The surface covered by the binder was a stretch of beta strand at the C-terminal end of the target chain, together with the helices and loops beside it. The target was a bacterial short chain dehydrogenase, and the binder was a 69-residue minibinder.

Target sequence: MQNPSSSTVDRKAENHSLDRPSIERDFMQRRTAIVTGGSRGIGRAIVDRFLADGIKVLTCGRGSRPLDLAVSATWVQADVSVTADAERIVSQAKTHFGPISILVNNAGVQIEKTVAETTDADWDLVIGTNARGTFNMCRAVPPVMQETGCVIINIG

Starting binder sequence: KRLYIINIDLSQKNPDGTYKYSLSSLFPDDDYEPGVLIVPNPDNPDGIEIIVYERNKKTGEIEILVRFR

Co-folded model of the target and the binder:
């Protein structure tokens, strides 16, 4: 059983049809990224995908560097809700990579307690990380972004 | 400098299976048009891949700026 209308593989059946120019094209479009909250979950998936695409990545989180984070990724232990930490993240990314092309604001904290169990400190942590962190990074990164084709992605 | 801002709400799908997002240009350049494309994730058939790109209006050339899951 076969579907002739789905045969688009002629160009992929060739041994070297797309990937040799792709290697040179990838180097010529070398991009750099900051991904906040890249220790696990969606943030880690983004970090891993960016690295696979040849993008230089700095990521961060409040804890220590994850043991399974790819060695090519730069880790910065930081709390994006703290202004000085956001500035330090950006300064280190600029120092390591030069101009920045991509910012992904993904760092966040979820409350896994009922409302009755949630303290004022729990709420302050969530608001501080989720809202202040995005603002801090959106303020700090544009001055060091490259001149063309830059993207800020805010994940809600 | 061209800078695009995308806000993506991953918590809810639209009825047609897409996600809500906004796209804006902080410093618009009339020669370029940004776009967002949501396609199936090639590594996870239940997932999606999001591609942000820009098109040069004079040449028609498209450059992918970022892609992620």

Nothing was measured in a laboratory: both the structures and the effect of each change were computed.

In the starting model, the binder's first strand paired with the target's backbone from Cys150 to Gly156, while its fifth strand lay across a largely hydrophobic patch that included target Ile46, Phe50 and Ile102. Each design introduced substitutions into the best binder so far, the incumbent, and was compared with it.

Design 1 carried p.Val66Glu. This fifth-strand valine had rested against target Phe50, Ile102, Val151 and Ile153. The design was predicted to bind far more weakly, and no reliable pose emerged. Burying a carboxylate among nonpolar side chains strips away its water without supplying a partner, which probably explained the loss.

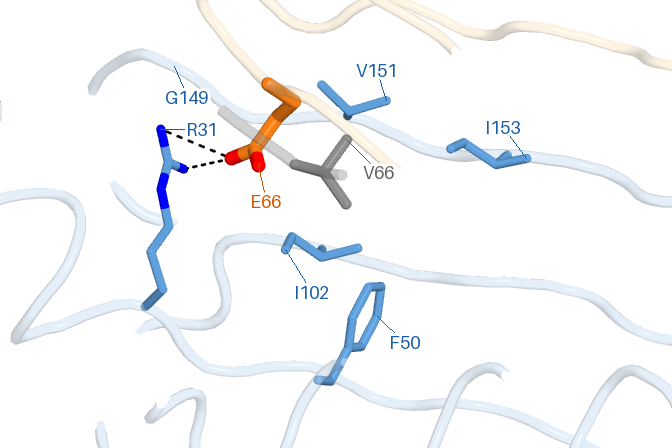
The p.Val66Glu site near target Phe50, Ile102, Val151 and Ile153, with the old side chain gray, the new one orange and target residues blue. The close-ups each come from a single predicted structure, whose polar contacts are dashed; the description keeps to bonds found in a majority of the models.

Design 2 changed the start of the first strand with p.Lys1Leu + p.Arg2Met. Lys1 had hydrogen-bonded to the backbone of target Pro142 and touched Glu147; Arg2 had touched target Thr148 and paired with the Gly149 and Cys150 backbone. The calculation disfavored the pair. In a shifted pose, Leu1 met target Glu147 and Cys150 without the hydrogen bond, and Met2 kept only the Cys150 pairing. The end of the strand seemed less well anchored.

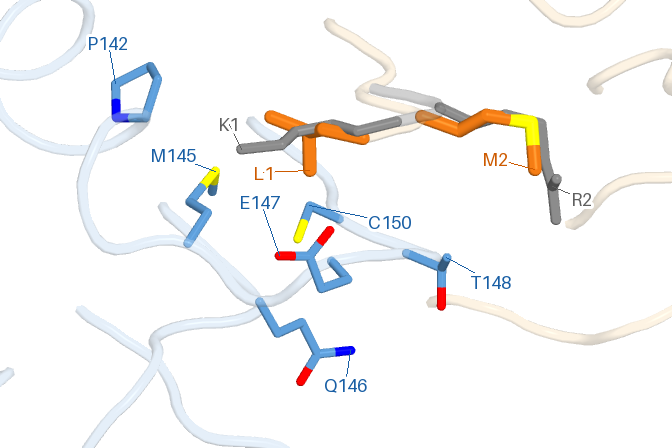
The p.Lys1Leu + p.Arg2Met sites beside target Pro142, Glu147, Thr148 and Cys150.

Design 3 combined p.Arg2Glu + p.Leu65Phe. Arg2 had lain against target Thr148, while fifth-strand Leu65 had contacted target Gly149 and Val151 and made a backbone hydrogen bond to Arg31. Predicted binding was much weaker. The complex could not be placed with confidence, so an acid near target Glu147 and a ring too bulky for its site both remained possible causes.

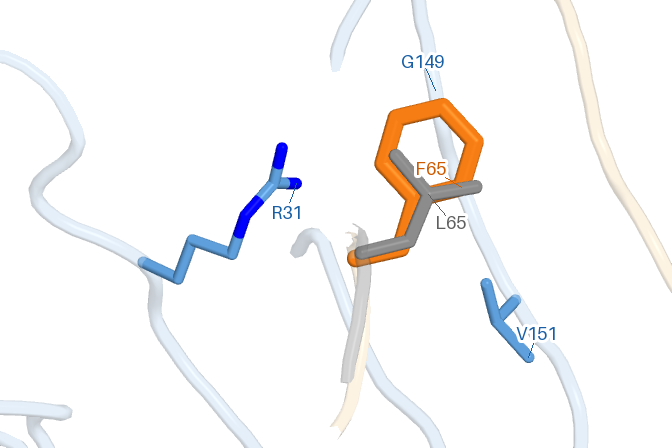
The p.Leu65Phe site with target Arg31, Gly149 and Val151.

In design 4, p.Arg67Ala removed a fifth-strand positive charge that had sat close to target Arg49. Predicted binding was essentially unchanged, and the incumbent stayed. The pose moved, bringing Ala67 against target Phe27 and binder Ile64 against target Ile23. Relieving the apparent repulsion was evidently not enough by itself.

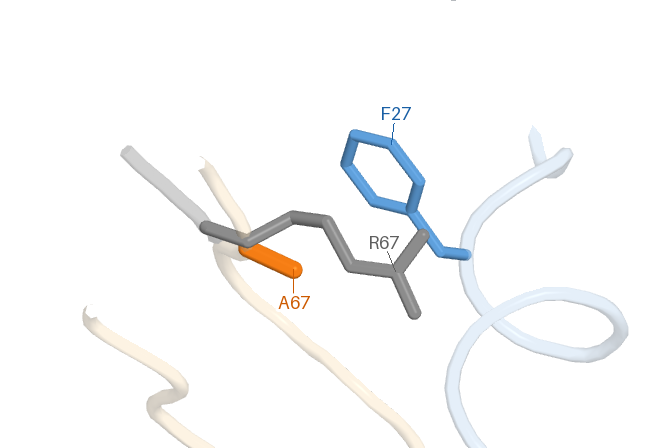
The p.Arg67Ala site and target Phe27.

Design 5 introduced p.Lys1Glu + p.Asn7Gln. Lys1 had reached target Pro142 and Glu147, and first-strand Asn7 had hydrogen-bonded to target Asn154. This design was predicted to bind more weakly. Glu1 only grazed target Gln146 and Glu147, and Gln7 touched Asn154 without the hydrogen bond. Either lost bond, or the meeting of two acids, could have been responsible.

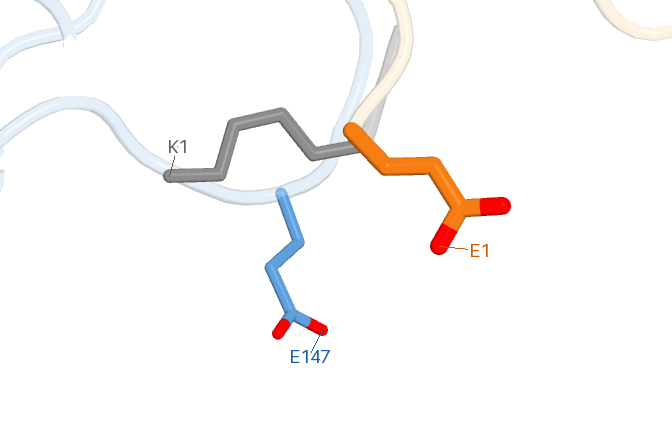
The p.Lys1Glu site next to target Glu147.

Design 6 tried p.Arg2Phe + p.Ile64Leu. Arg2 had engaged target Thr148 through Cys150, whereas fifth-strand Ile64 had merely brushed target Arg31. The calculation strongly disfavored the result. Phe2 retained only the backbone pairing with target Cys150, Leu64 met target Glu24, and binder Phe68 left target Ile153. A looser strand end may have contributed, though the contacts hardly explained so large a drop.

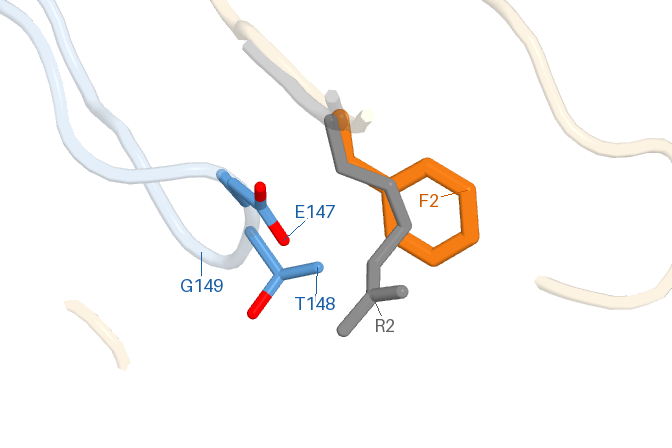
The p.Arg2Phe site beside target Glu147, Thr148 and Gly149.

Design 7 made p.Leu10Tyr in the loop after the first strand. Leu10 had leaned on target Ile42 and Ile155 and paired with the Gly156 backbone. The design was predicted to bind more tightly and became the incumbent. Tyr10 kept the same partners, and elsewhere binder Arg67 gained a salt bridge to target Asp53. The ring may have covered the two isoleucines more fully.

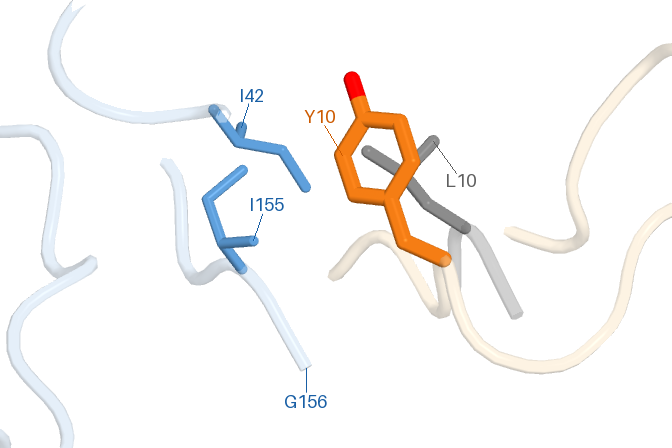
The p.Leu10Tyr site with target Ile42, Ile155 and Gly156.

Design 8 brought p.Leu26Pro + p.Glu63Arg. Leu26, in a loop, had no lasting contact with the target, and fifth-strand Glu63 had formed a salt bridge with target Arg31. The calculation favored the pair, and both were carried forward. Pro26 also stayed off the target, while Arg63 lay against target Phe27; in the shifted pose, binder Ile5 and Ile6 reached target Ile152 and Ile153. Arginine suits aromatic neighbors, and proline can stiffen a loop, so either might have helped.

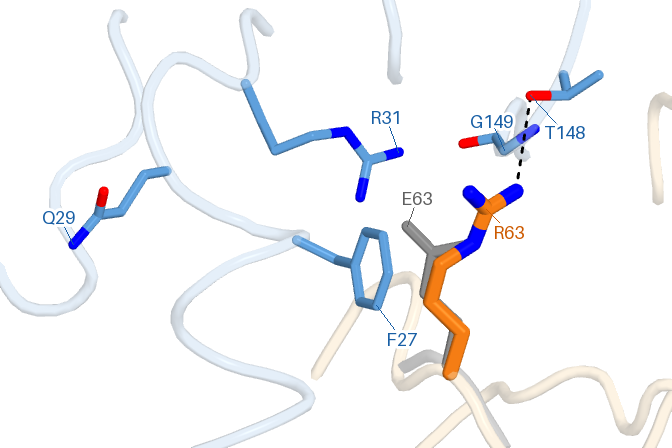
The p.Glu63Arg site with target Phe27 and Arg31.

Design 9 contained p.Ile5Pro + p.Ile6Trp + p.Phe68Ile. Ile5 had touched target Ile152, Ile6 had touched target Ile153 and paired with the Ile152 and Asn154 backbone, and fifth-strand Phe68 had contacted target Ile46 and Ile153. Binding was predicted to be far weaker, with no dependable pose. Proline lacks an amide hydrogen and distorts strands, making it a natural suspect, although the two size changes could also have spoiled the fit.

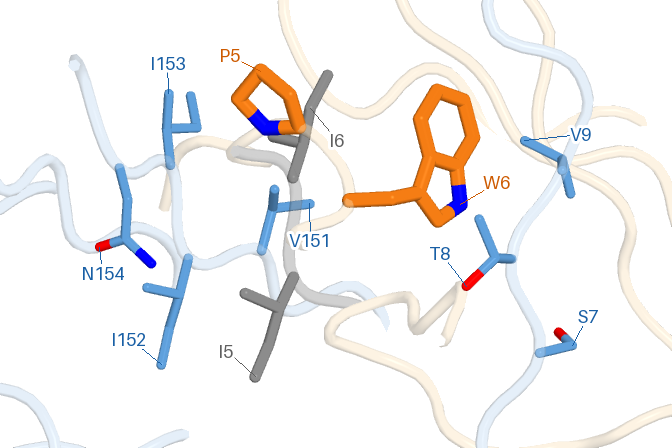
The p.Ile5Pro + p.Ile6Trp sites along target Val151 to Asn154.

Design 10 applied p.Tyr10Leu + p.Tyr53Trp + p.Arg67Glu. Tyr10 had covered target Ile42 and Ile155, and fourth-strand Tyr53 had no stable target contact. Arg67 had bridged to target Asp53 while lying against the like-charged Arg49. Tighter binding was predicted, and this became the incumbent. Glu67 formed a salt bridge with target Arg49, Leu10 kept target Ile155, and Trp53 made no steady contact. As the pose shifted, binder Ile48 and Phe68 settled on target Ile42, and binder Ile8 on target Ile153. Turning repulsion into attraction was a plausible source of the gain, but was not tested alone.

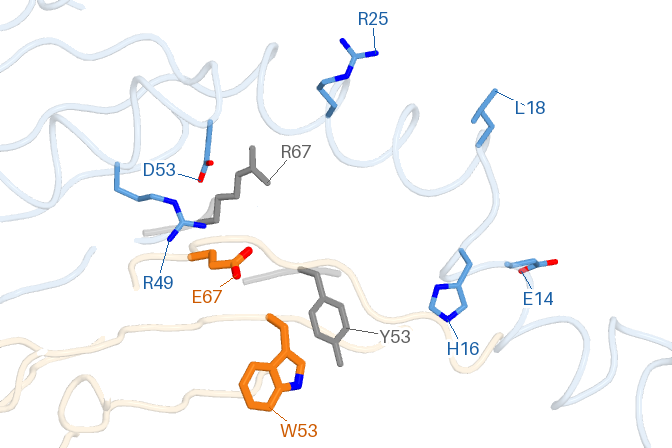
The p.Tyr53Trp + p.Arg67Glu sites, with target residues including Arg49 and Asp53.

Design 11 carried p.Arg2Leu + p.Glu61Thr. Arg2 had touched target Thr148 and paired with the Glu147 and Cys150 backbone; fifth-strand Glu61 had no regular target partner. The design was disfavored by the calculation. Leu2 preserved those contacts, Thr61 met target Glu24, and binder Ile62 added backbone bonds to target Ser22 and Glu24. These contacts did not account for the decline.

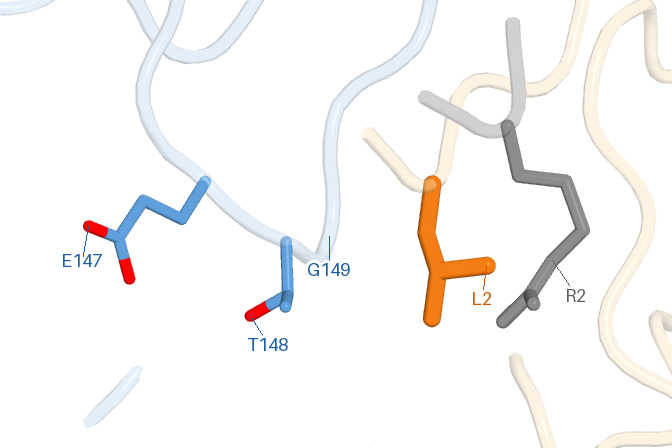
The p.Arg2Leu site near target Glu147, Thr148 and Gly149.

Design 12 paired p.Tyr4Lys + p.Leu10Thr. Tyr4 had made backbone bonds to target Cys150 and Ile152, and Leu10 had rested on target Ile155. Predicted binding fell sharply. The backbone pairing survived, and Thr10 added a hydrogen bond to target Gly156, but it lost Ile155, and the bridge from binder Glu67 to target Arg49 disappeared. Threonine was perhaps too small and polar here, though the lysine may have shared the blame.

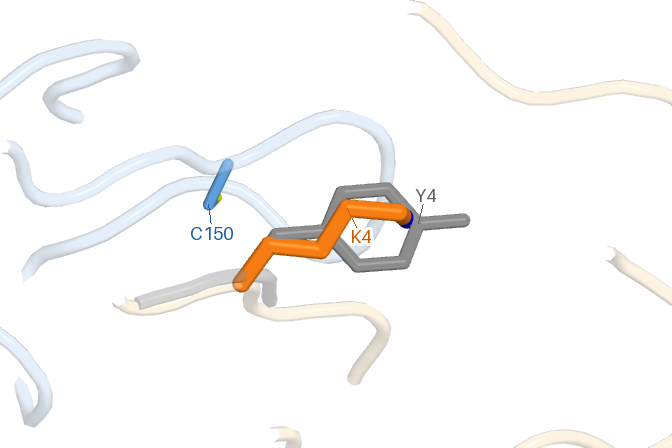
The p.Tyr4Lys site and target Cys150.

Design 13 made p.Arg69Val at the binder's C terminus, where the arginine had sat near the like charge of target Arg49. The design was predicted to bind more weakly. The pose shifted, and Val69 scarcely reached target Arg49. The contacts offered no clear reason, but proximity of like charges was again a poor guide to what was worth replacing.

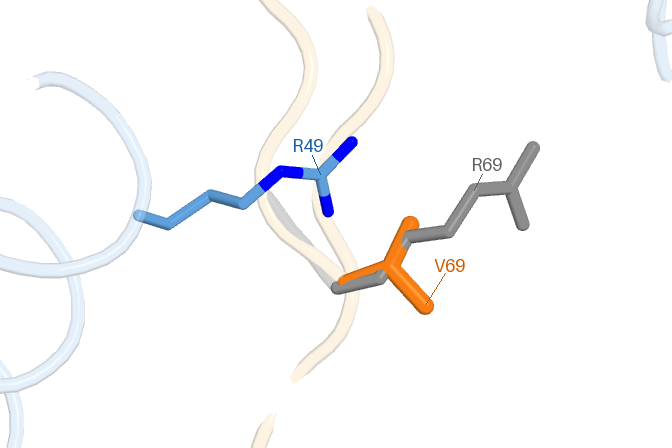
The p.Arg69Val site beside target Arg49.

Design 14 combined p.Ile8Val + p.Tyr32Leu + p.Arg63Glu. First-strand Ile8 had touched target Ile153 and paired with the Asn154 and Gly156 backbone, third-strand Tyr32 had no steady target contact, and Arg63 had lain on target Phe27. The calculation disfavored this by a wide margin. Val8 kept its backbone bonds but lost target Ile153, and neither Leu32 nor Glu63 held a target contact. Binder Phe68 moved from target Ile42 and Ala45 to Phe50, and binder Glu67 lost its salt bridge, suggesting a less suitable seating of the fifth strand.

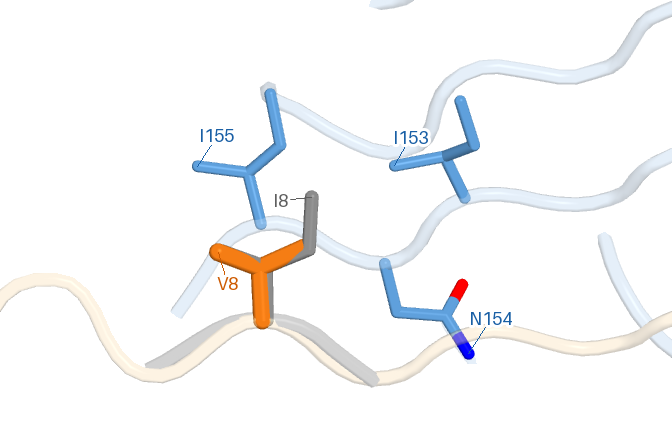
The p.Ile8Val site with target Ile153, Asn154 and Ile155.

Design 15 introduced p.Ile8Val + p.Val66Asn + p.Glu67Asp. Ile8 had contacted target Ile153, Val66 had filled the hydrophobic patch around target Phe50, and Glu67 had bridged to target Arg49. Much weaker binding was predicted. Val8 again lost target Ile153, Asn66 touched only that residue, and Asp67 hardly reached target Arg49 or Asp53. A polar amide in a nonpolar site and an acid one carbon shorter were both plausible liabilities.

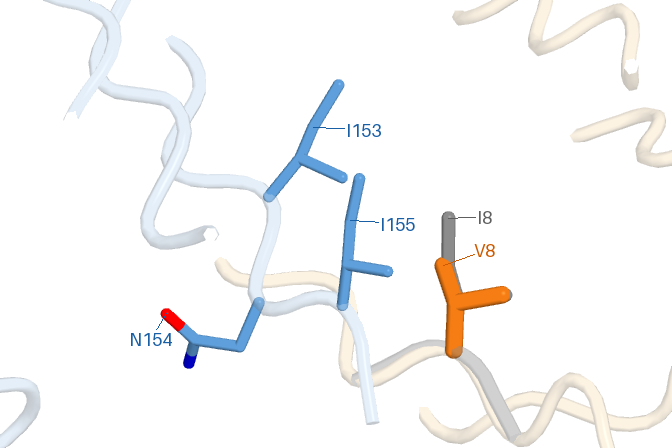
The p.Ile8Val site alongside target Ile153 to Ile155.

In design 16, p.Leu3Glu replaced a first-strand leucine that had nestled among target Met145, Cys150, Val151 and Ile152. The calculation disfavored the substitution. Of these partners, Glu3 kept only Cys150, probably because its charged tip could not settle against the nonpolar side chains.

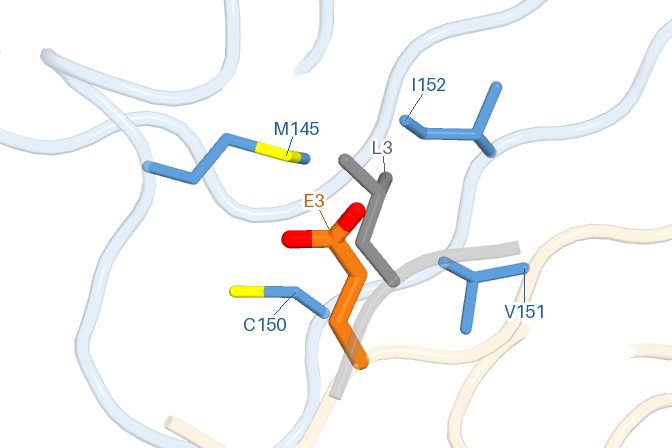
The p.Leu3Glu site among target Met145, Cys150, Val151 and Ile152.

Design 17 tested p.Tyr4Ile + p.Ile5Met + p.Arg69Ser. Tyr4 had paired with the backbone of target Cys150 and Ile152, Ile5 had touched target Ile152, and Arg69 had been near target Arg49. This design was predicted to bind far more weakly. Ile4 and Met5 kept their contacts and Ser69 hydrogen-bonded to target Arg49, but binder Glu67 lost its bridge, and binder Ile48 and Phe68 left target Ile42. The shifted pose may have cost more than the new bond supplied.

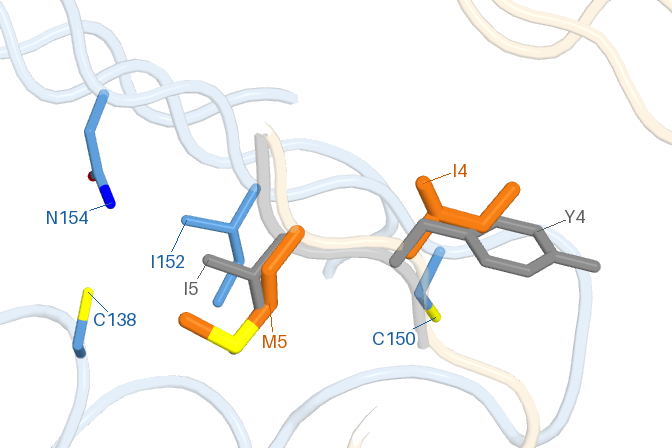
The p.Tyr4Ile + p.Ile5Met sites with target Cys150, Ile152 and Asn154.

Design 18 carried p.Arg2Tyr + p.Val66Leu. Arg2 had lain on target Thr148, and Val66 on target Phe50, Ile102, Val151 and Ile153. It was heavily disfavored by the calculation. Tyr2 kept the arginine's contacts, while Leu66 lost target Val151. The site may have needed valine's compact, beta-branched shape, but the tyrosine could not be excluded as the cause.

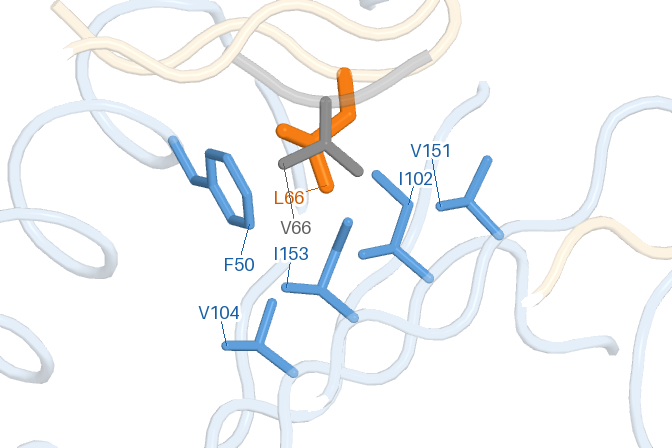
The p.Val66Leu site among target Phe50, Ile102, Val151 and Ile153.

Design 19 brought p.Ile5Thr + p.Ile8Val + p.Arg69Met. The isoleucines had touched target Ile152 and Ile153, respectively, and Arg69 had neighbored target Arg49. Predicted binding was weaker. Thr5 kept target Ile152, Val8 lost Ile153, and Met69 only skimmed Ala45 and Arg49. As in both earlier Val8 designs, binder Ile50 took over target Ile153 and binder Phe68 moved to target Phe50. This hinted that Ile8 helped set the pose, although it was never changed alone.

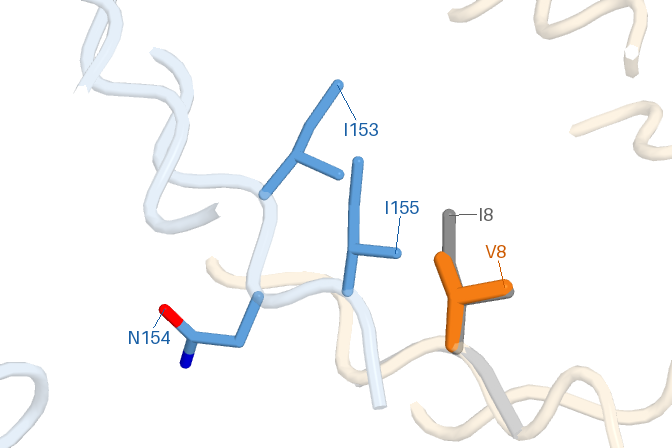
The p.Ile8Val site facing target Ile153, Asn154 and Ile155.

The best binder overall was design 10, which differed from the start by p.Leu26Pro + p.Tyr53Trp + p.Glu63Arg + p.Arg67Glu, with position 10 back at leucine. It was predicted to bind far more tightly than the starting binder, and its interface was modelled with confidence.

Final binder sequence: KRLYIINIDLSQKNPDGTYKYSLSSPFPDDDYEPGVLIVPNPDNPDGIEIIVWERNKKTGEIRILVEFR

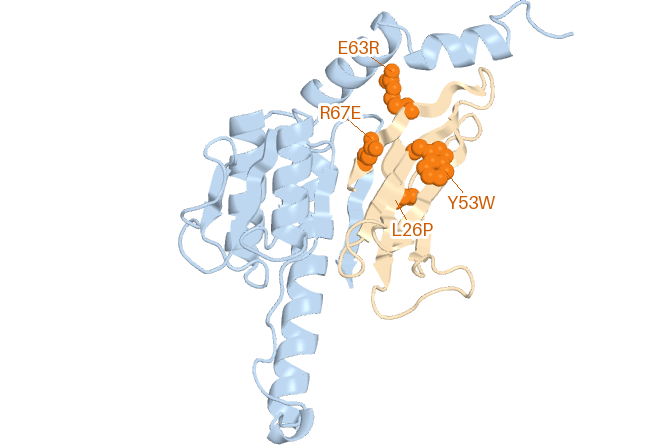
The whole final complex, with the target pale blue, the binder pale orange and side chains that differ from the start as orange spheres.

Taken together, the predictions favored a binder whose first strand paired with target Cys150 to Gly156 and carried hydrophobic side chains alongside: Leu3 near target Met145 and Val151, Ile5 on Ile152, Ile8 on Ile153, and leucine or tyrosine at position 10 on Ile155. On the fifth strand, they favored a compact valine at position 66 in the patch around target Phe50, with Leu65 on target Val151 and Phe68 against the helix bearing Ile42 and Ile46. Glu67 facing target Arg49 and Arg63 on target Phe27 were also favored, though only in combination with other changes.

The clearest things to avoid, each tested alone, were an acid at binder position 66 or 3 and valine in place of Arg69. Evidence from combined substitutions also argued against proline within the pairing strand, shortening Ile8 or Glu67, and replacing Lys1, Arg2 or Tyr4. In these models, backbone pairing alone was not enough, and the target favored binders that also covered its hydrophobic side chains closely and kept their charges at the rim.